Engineer: What is the target?

Analyst: It is a pyruvate/ketoisovalerate oxidoreductase catalytic domain-containing protein from the Bacteroidota/Chlorobiota group, possibly just one domain of it. The site is a helix and a neighbouring strand, with nearby loops and a second helical patch.

Engineer: The target sequence is MNQNMKILVAGVGGQGIVYLTNILVEAAILSDIPVSVSEIHGLSQRGGVVTSGIGLGKHNTGFIGKANVDLLFGLEPLETQRCITHLHKNSSVIFGNYKIAPYVVNAEMAVYPDMSVLATYLGEQCNEVVYIDEYPSDIDAVLYNVFLLGRATHMKMFPFSSAIIVTAIRNTVLEYHLEKTLAVFHRGVNYKAEFQSV

The starting binder, a nanobody, is QVQLVESGGGSAQPGGSLRLSCAVSGSGFTIQQMGWFRQAPGKQRELVARIRVEDGRINYADSVKGRFTISRDNGWNTVYLQSNSLKPEDSAVYYCNVQVKDYDTGITFYYWGQGTQVTVSS

The predicted pose of the binder on its target:
């Protein structure tokens, strides 16, 4: 198994970037894979951590540079688009259509990407693109990151089994949130089976 | 740069106790979290106990709650695991793990000790 991989989690404050990062780091720890993390804070407009770079492998740090991201988790479409310079032809991308308008969009200084146009562009530039056009309506938006993580377990490049992710969730998520978090993760793992019935 | 040395392992009878210690040394970092994992032959590595420096929050695995106690010294240079009421299923190599943030780069790293064997006779 290729143990050298760089994962980028991108979104806005309040979307649980650190939360998803902690689950992925715990999965690496449980798998005895060396791991490091680099956090990038947004400028004052959105606050908090807006990206988190995760380096898997002995000589791979969390540093994020041009064309060095292997797997991108895009928690927010505009922030996903902003990460394009970090991708290369062999990159994989998973992202979802949950928009949290930044100040620049609210002040009409930027425009959100069209999901199908962005997905088509990424498909031309990258190895694998998975996107969620619409999240299940009964899932709390704060758990969309975990739903997306469940979908990611089916991606060819994703380095962890769903079983390892379940253990990582149990180890990192506060006890009173645990059952709901696991339920949403499993919804993501089983998404097409659950939502394909008529 | 970061060095972890575990000690206090060894043999015990069922119902016995052992106290594990992990000394953290080096410079240029801030310790953010300290904890213990264990791994028995042929089994998945598992969390035993973890303590967060920021607020002192402690997490225990269900299998050790009420029997094991994690603690640390005032300087956060040593983390301890008091392991009471030991059972044969507690036999494993115990690893100290620390989360550190490098002062110069701000990058977070996760370091392991070399492991210390705990053996509880059946």

Numbering is sequential along each chain, not by an antibody scheme. How do they meet?

Analyst: All structures and binding changes here come from computation, not experiment. The binder's CDR3 lies along target strand residues V35 to V37. Its framework residues F37 and W112 rest on target helix residue I29, while its R45 and R50 form salt bridges with target D32 and E26.

Engineer: Take I107L+T108Y, in CDR3. I107 grazes target S36, V37, S38 and T61, and T108 makes a backbone hydrogen bond with target V37.

Analyst: This mutant is predicted to bind more weakly. It has no reliable pose, so contacts cannot show which mutation is responsible.

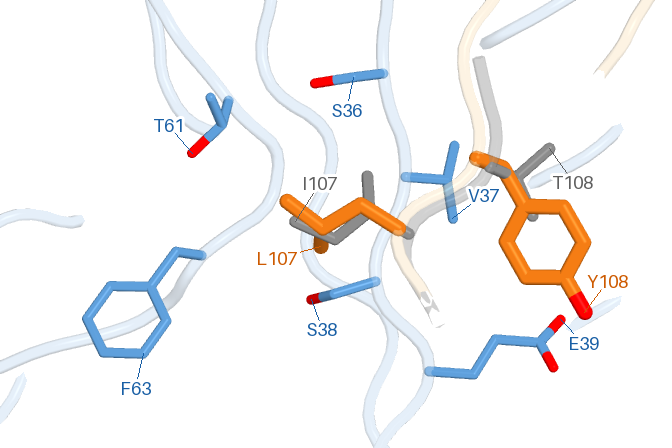
I107L+T108Y near target S36 to E39, with old side chains gray, new ones orange and target residues blue. In every panel, a dashed line is a polar contact in that particular model; only those that persist from model to model count as bonds in the text.

Engineer: What about T108S+Y110R? Besides T108's backbone bond, this involves CDR3's Y110, which lies against target V25, I29 and V35.

Analyst: Expect a much weaker binder, with no dependable pose. Arginine puts a charge on a hydrophobic patch, a plausible cost, though serine may contribute.

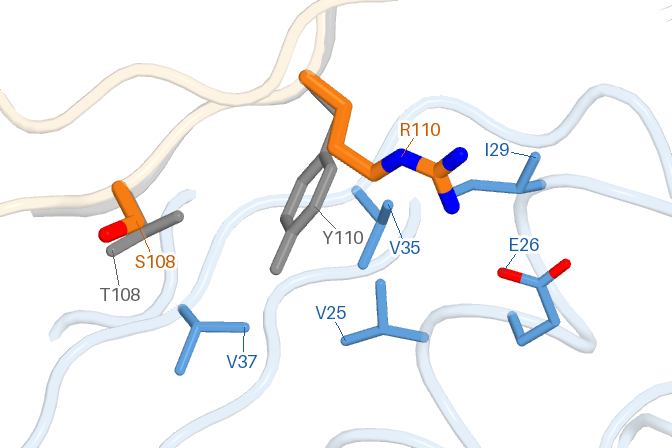
T108S+Y110R overlaid on the baseline pose, near target V25, I29, V35 and V37.

Engineer: R50L+T108H changes the CDR2 arginine paired with target E26 and the threonine bonded to target V37.

Analyst: It is predicted to bind far more weakly, and its placement is uncertain. Leucine cannot form the salt bridge, which may explain part of the loss.

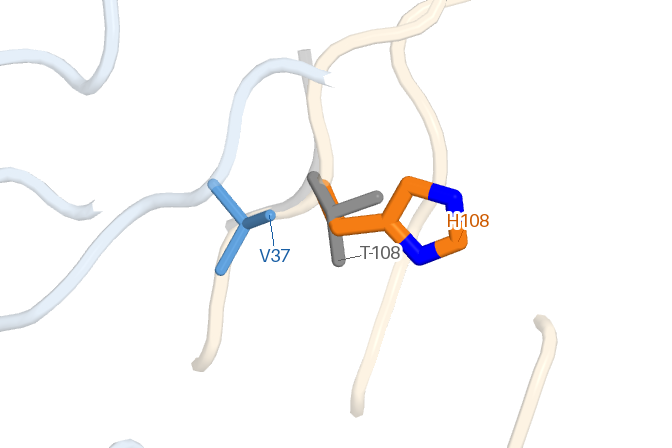
T108H overlaid on the baseline pose, beside target V37.

Engineer: And T105E+T108I? CDR3's T105 has no lasting target contact, while T108 pairs with target V37.

Analyst: A much weaker binder is expected. No trustworthy pose emerges, and the old contacts offer no clear explanation.

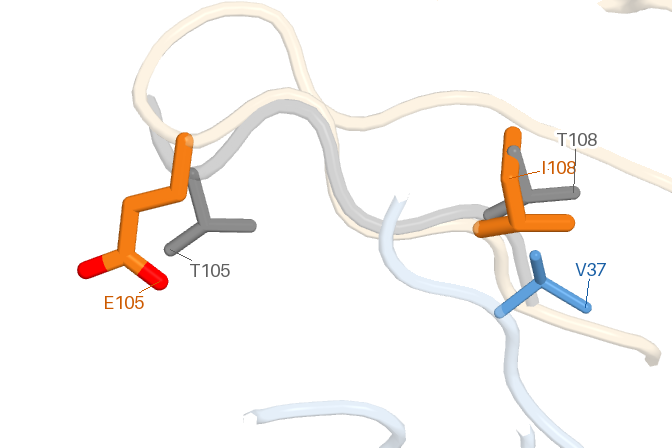
T105E+T108I overlaid on the baseline pose, with target V37.

Engineer: R50A+I107L alters the partner of target E26 and the isoleucine brushing the target strand.

Analyst: The mutant is predicted to bind much more weakly, without a settled pose. Alanine also gives up the salt bridge, but I107L could share the blame.

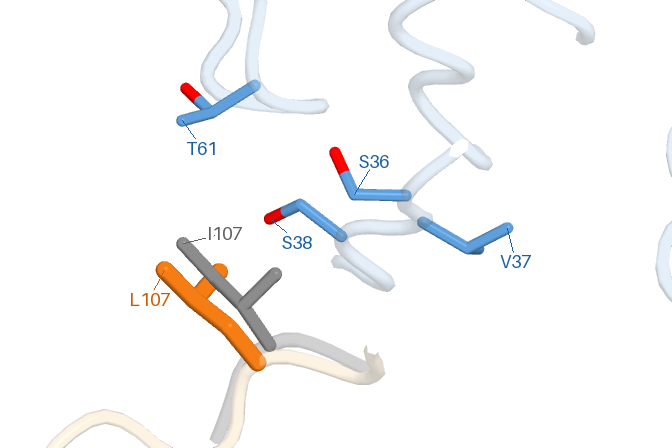
I107L overlaid on the baseline pose, near target S36, V37, S38 and T61.

Engineer: How about N59S+Y110D? CDR2's N59 skims target N171, and Y110 covers target V25, I29 and V35.

Analyst: It is expected to be a far weaker binder, and its pose is unresolved. Aspartate removes the ring and would be costly to bury among nonpolar side chains, making it the likelier cause.

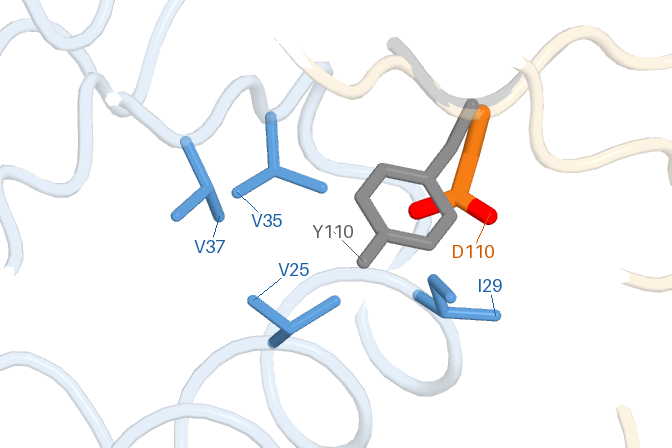
N59S+Y110D's position 110 overlaid on the baseline pose, near target V25, I29 and V35.

Engineer: Consider Q99K+T108Y. CDR3's Q99 has no steady target contact, and T108 has its backbone bond to target V37.

Analyst: This one is predicted to bind much more tightly and becomes the baseline. Y108 keeps the bond and lays its ring against target V37 and E39, while K99 makes no persistent contact. The added packing probably helps, but T108Y also appears in the unfavorable mutant with I107L, so its partner mutation matters.

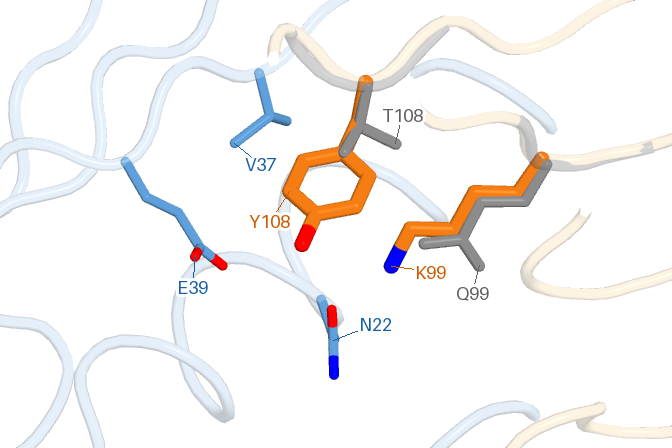
Q99K+T108Y with target N22, V37 and E39.

Engineer: Y103D+Y110W changes a CDR3 tyrosine with no regular target contact and the one on target V25, I29 and V35.

Analyst: The result is expected to be a stronger binder, and both mutations carry forward. W110 keeps those contacts and extends to target S36 and V37, while D103 stays uninvolved. The larger ring likely fills the space between helix and strand better, though its effect is not isolated.

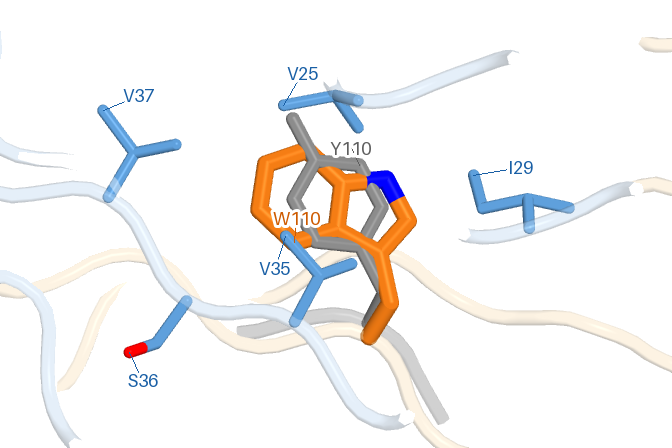
Y110W against target V25, I29, V35, S36 and V37.

Engineer: What of Y108H+W110F? Y108 leans on target V37 and E39, and W110 spans the target's helix and strand.

Analyst: It is predicted to bind far more weakly. H108 retains only the backbone bond, and F110 no longer reaches target S36 or V37. The smaller rings seem to cover too little surface.

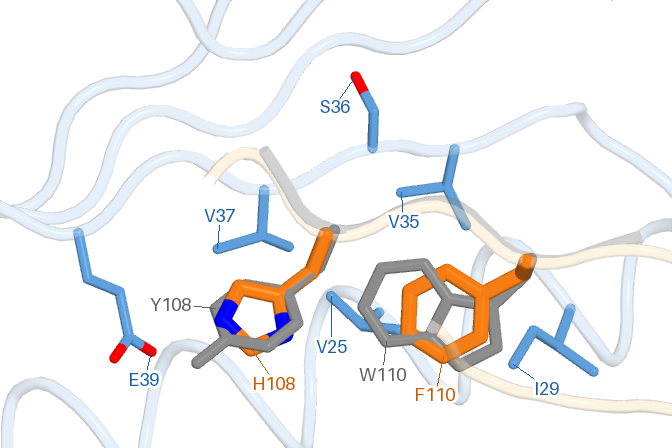
Y108H+W110F near target V25, I29, V35 to V37 and E39.

Engineer: Y108I+W110Y replaces the same rings, with the same contacts at stake.

Analyst: Here too, a much weaker binder is expected. I108 still bonds to and touches target V37 but misses E39, and Y110 loses target S36 and V37. Reduced packing is a plausible cause on this baseline.

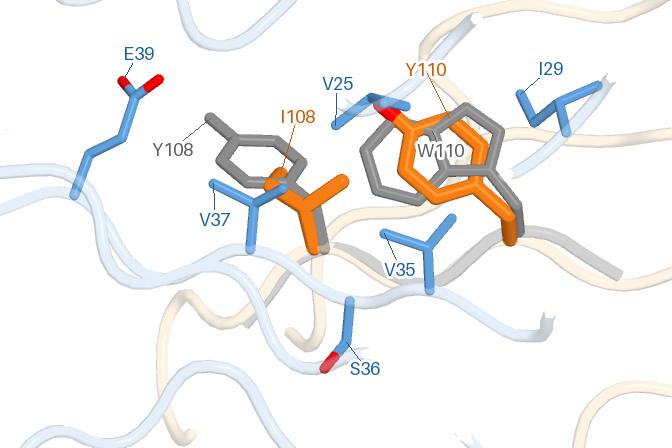
Y108I+W110Y near target V25, I29, V35 to V37 and E39.

Engineer: And R57L+N97F? CDR2's R57 just brushes target L174, and CDR3's N97 does likewise with target I29.

Analyst: This mutant is predicted to bind more tightly and is the new baseline. Neither new residue contacts the target consistently. Elsewhere, binder R45 gains packing on target L30 and a hydrogen bond to the I29 backbone, and W110 gains a backbone bond with target V35. Y108 loses its packing on target V37. The benefit looks indirect, perhaps a small reseating of the binder.

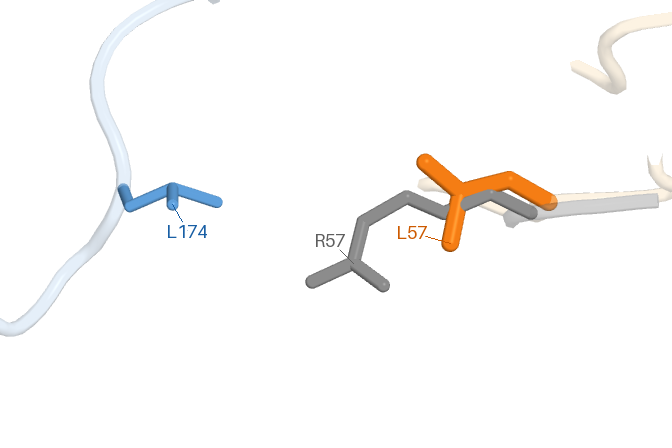
R57L beside target L174.

Engineer: In Y108S+F109Y, Y108 has its backbone bond to target V37, and its CDR3 neighbour F109 rests on target S36 and T61.

Analyst: Expect a far weaker binder, with no credible pose. Serine could loosen the paired strand, or the added hydroxyl at 109 could fit poorly.

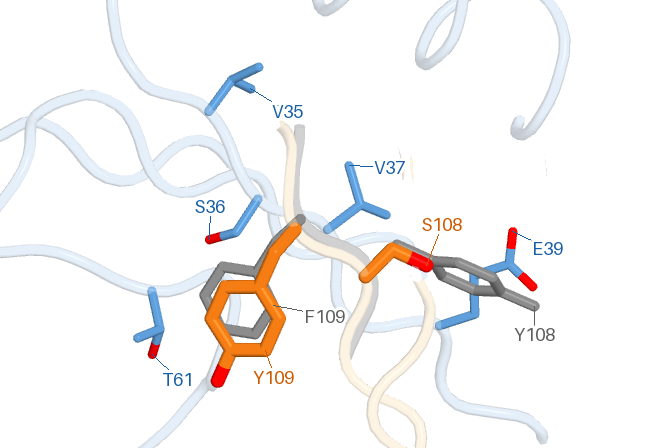
Y108S+F109Y overlaid on the baseline pose, near target S36, V37 and T61.

Engineer: I107Y+F109W enlarges I107, which lightly touches target S36 to S38 and T61, and F109, on target S36 and T61.

Analyst: It is predicted to bind much more weakly, and no convincing pose appears. Both side chains face the same patch, so crowding is possible.

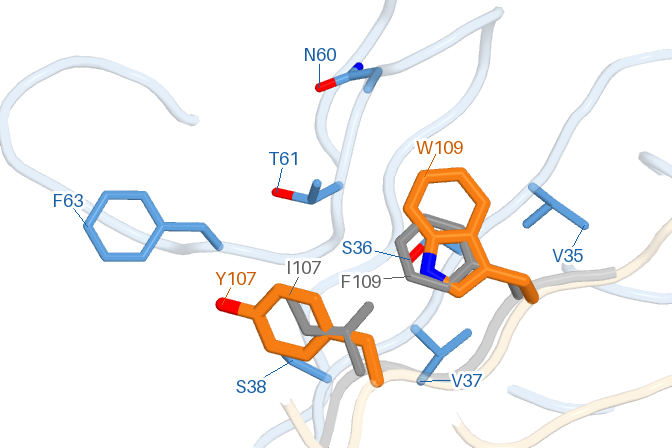
I107Y+F109W near target S36, V37, S38 and T61.

Engineer: What about N59H+W110R? N59 now has no stable contact, while W110 covers the target's hydrophobic patch and bonds to its V35 backbone.

Analyst: A far weaker binder is expected, with an undetermined pose. As with the earlier arginine and aspartate, a charge at 110 probably suits this surface poorly.

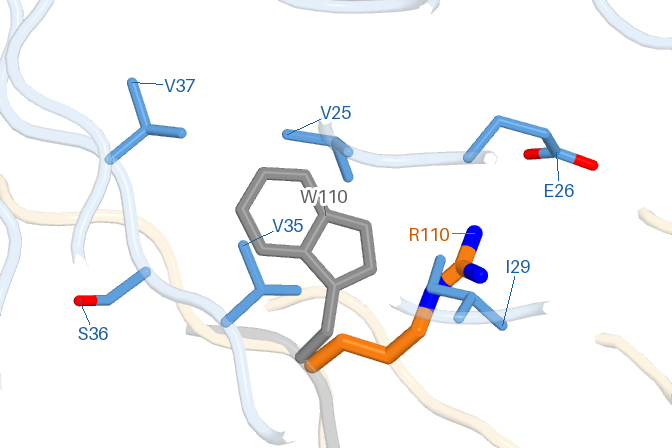
W110R overlaid on the baseline pose, near target V25, I29 and V35 to V37.

Engineer: I107F+Y108K changes the light contact along the target strand and the residue bonded to target V37.

Analyst: The mutant is predicted to bind far more weakly. Yet F107 settles against target S38, T61 and F63, and K108 keeps the backbone bond while adding a salt bridge to target E39. These contacts do not explain the loss, although exposed salt bridges often contribute little.

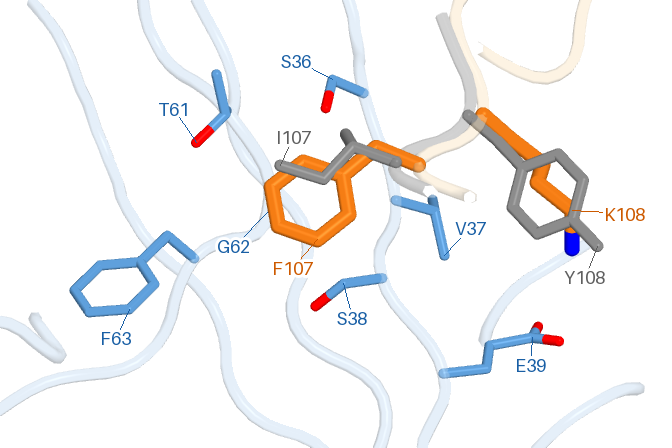
I107F+Y108K near target S38, E39, T61 and F63.

Engineer: How does Y108I+W110Y fare on the present baseline? Y108 bonds to target V37, and W110 both bonds to target V35 and packs across the patch.

Analyst: It is predicted to bind about as tightly, and the baseline stays. Both backbone bonds survive, though Y110 loses target S36 and V37. With R57L+N97F present, Y108 has less packing to lose and position 110 has a backbone anchor, which may explain the different result.

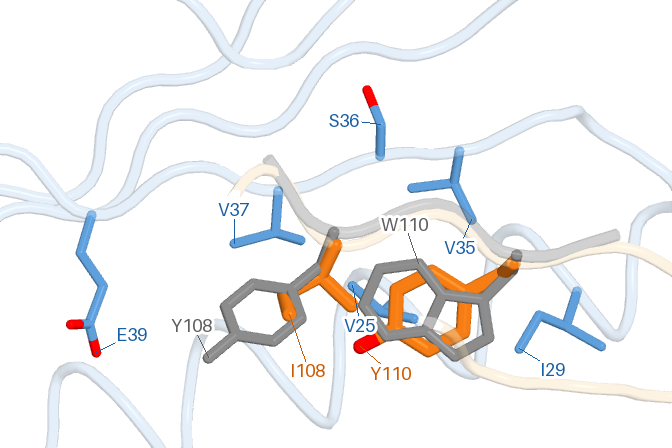
Y108I+W110Y with target V25, I29, V35 to V37 and E39.

Engineer: Take R50K+Y108D. R50 pairs with target E26 and now also bonds to the target's N171 backbone, and Y108 bonds to target V37.

Analyst: This is expected to be a much weaker binder, lacking a reliable pose. Lysine keeps the charge but may not bridge both partners, and aspartate could be repelled by target E39.

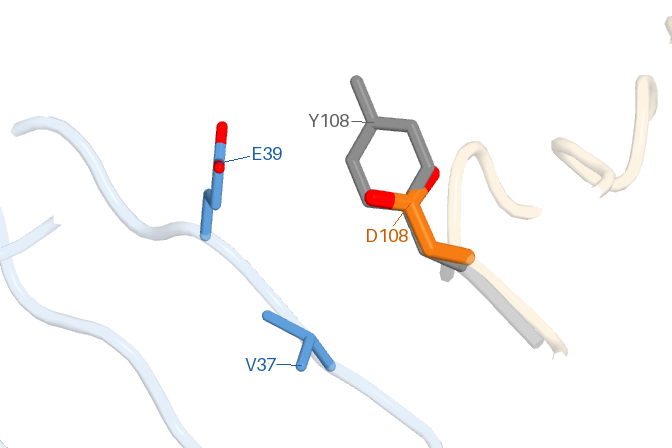
Y108D overlaid on the baseline pose, near target V37 and E39.

Engineer: And I107V+Y108H? I107 skims the target's strand and T61, and Y108 pairs with target V37.

Analyst: It is predicted to bind much more weakly. H108 keeps the backbone bond, but V107 no longer reaches target T61 and the pose shifts. Binder R45 loses its packing on target L30, and F109 loses target T61, suggesting that changes here can unseat the wider interface.

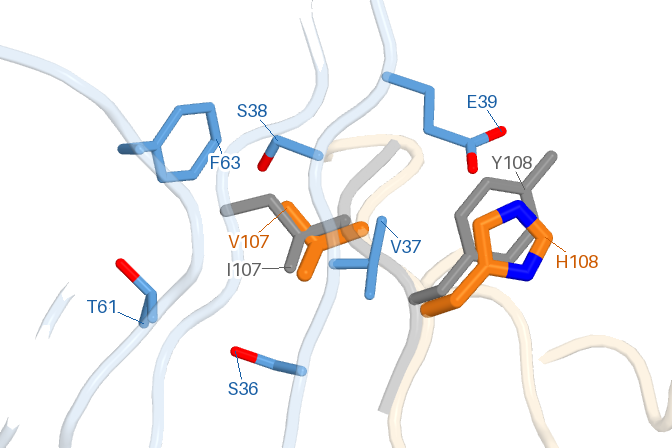
I107V+Y108H near target S36 to E39 and T61.

Engineer: Which design is best overall?

Analyst: The one carrying R57L+N97F+Q99K+Y103D+T108Y+Y110W. It has a confidently modelled interface and is expected to be a much stronger binder than the start. Its sequence is QVQLVESGGGSAQPGGSLRLSCAVSGSGFTIQQMGWFRQAPGKQRELVARIRVEDGLINYADSVKGRFTISRDNGWNTVYLQSNSLKPEDSAVYYCFVKVKDDDTGIYFWYWGQGTQVTVSS

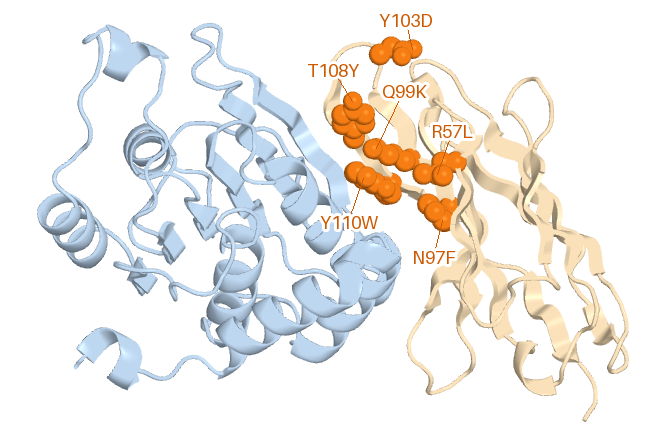
The final complex, with the target pale blue, the binder pale orange and mutated side chains as orange spheres.

Engineer: So what does this target want from a binder?

Analyst: The predictions favor a CDR3 that pairs with the target strand, through backbone bonds from 108 to target V37 and from 110 to target V35. They favor a large aromatic at 110 over target V25, I29 and V35, and tyrosine at 108. Tryptophan and tyrosine lead at those positions, though Y108I+W110Y is tolerated on the final baseline.

They also favor keeping I107, F109 and R50, the partner of target E26 and N171. Binder framework residues F37, Q44, R45 and W112 hold target I29 to I33, and L47 rests on target N171, though none is varied here.

They disfavor charges at 110, small polar, charged or histidine side chains at 108, and added bulk at 107 and 109. Because the mutations come in pairs, each of these preferences is an inference.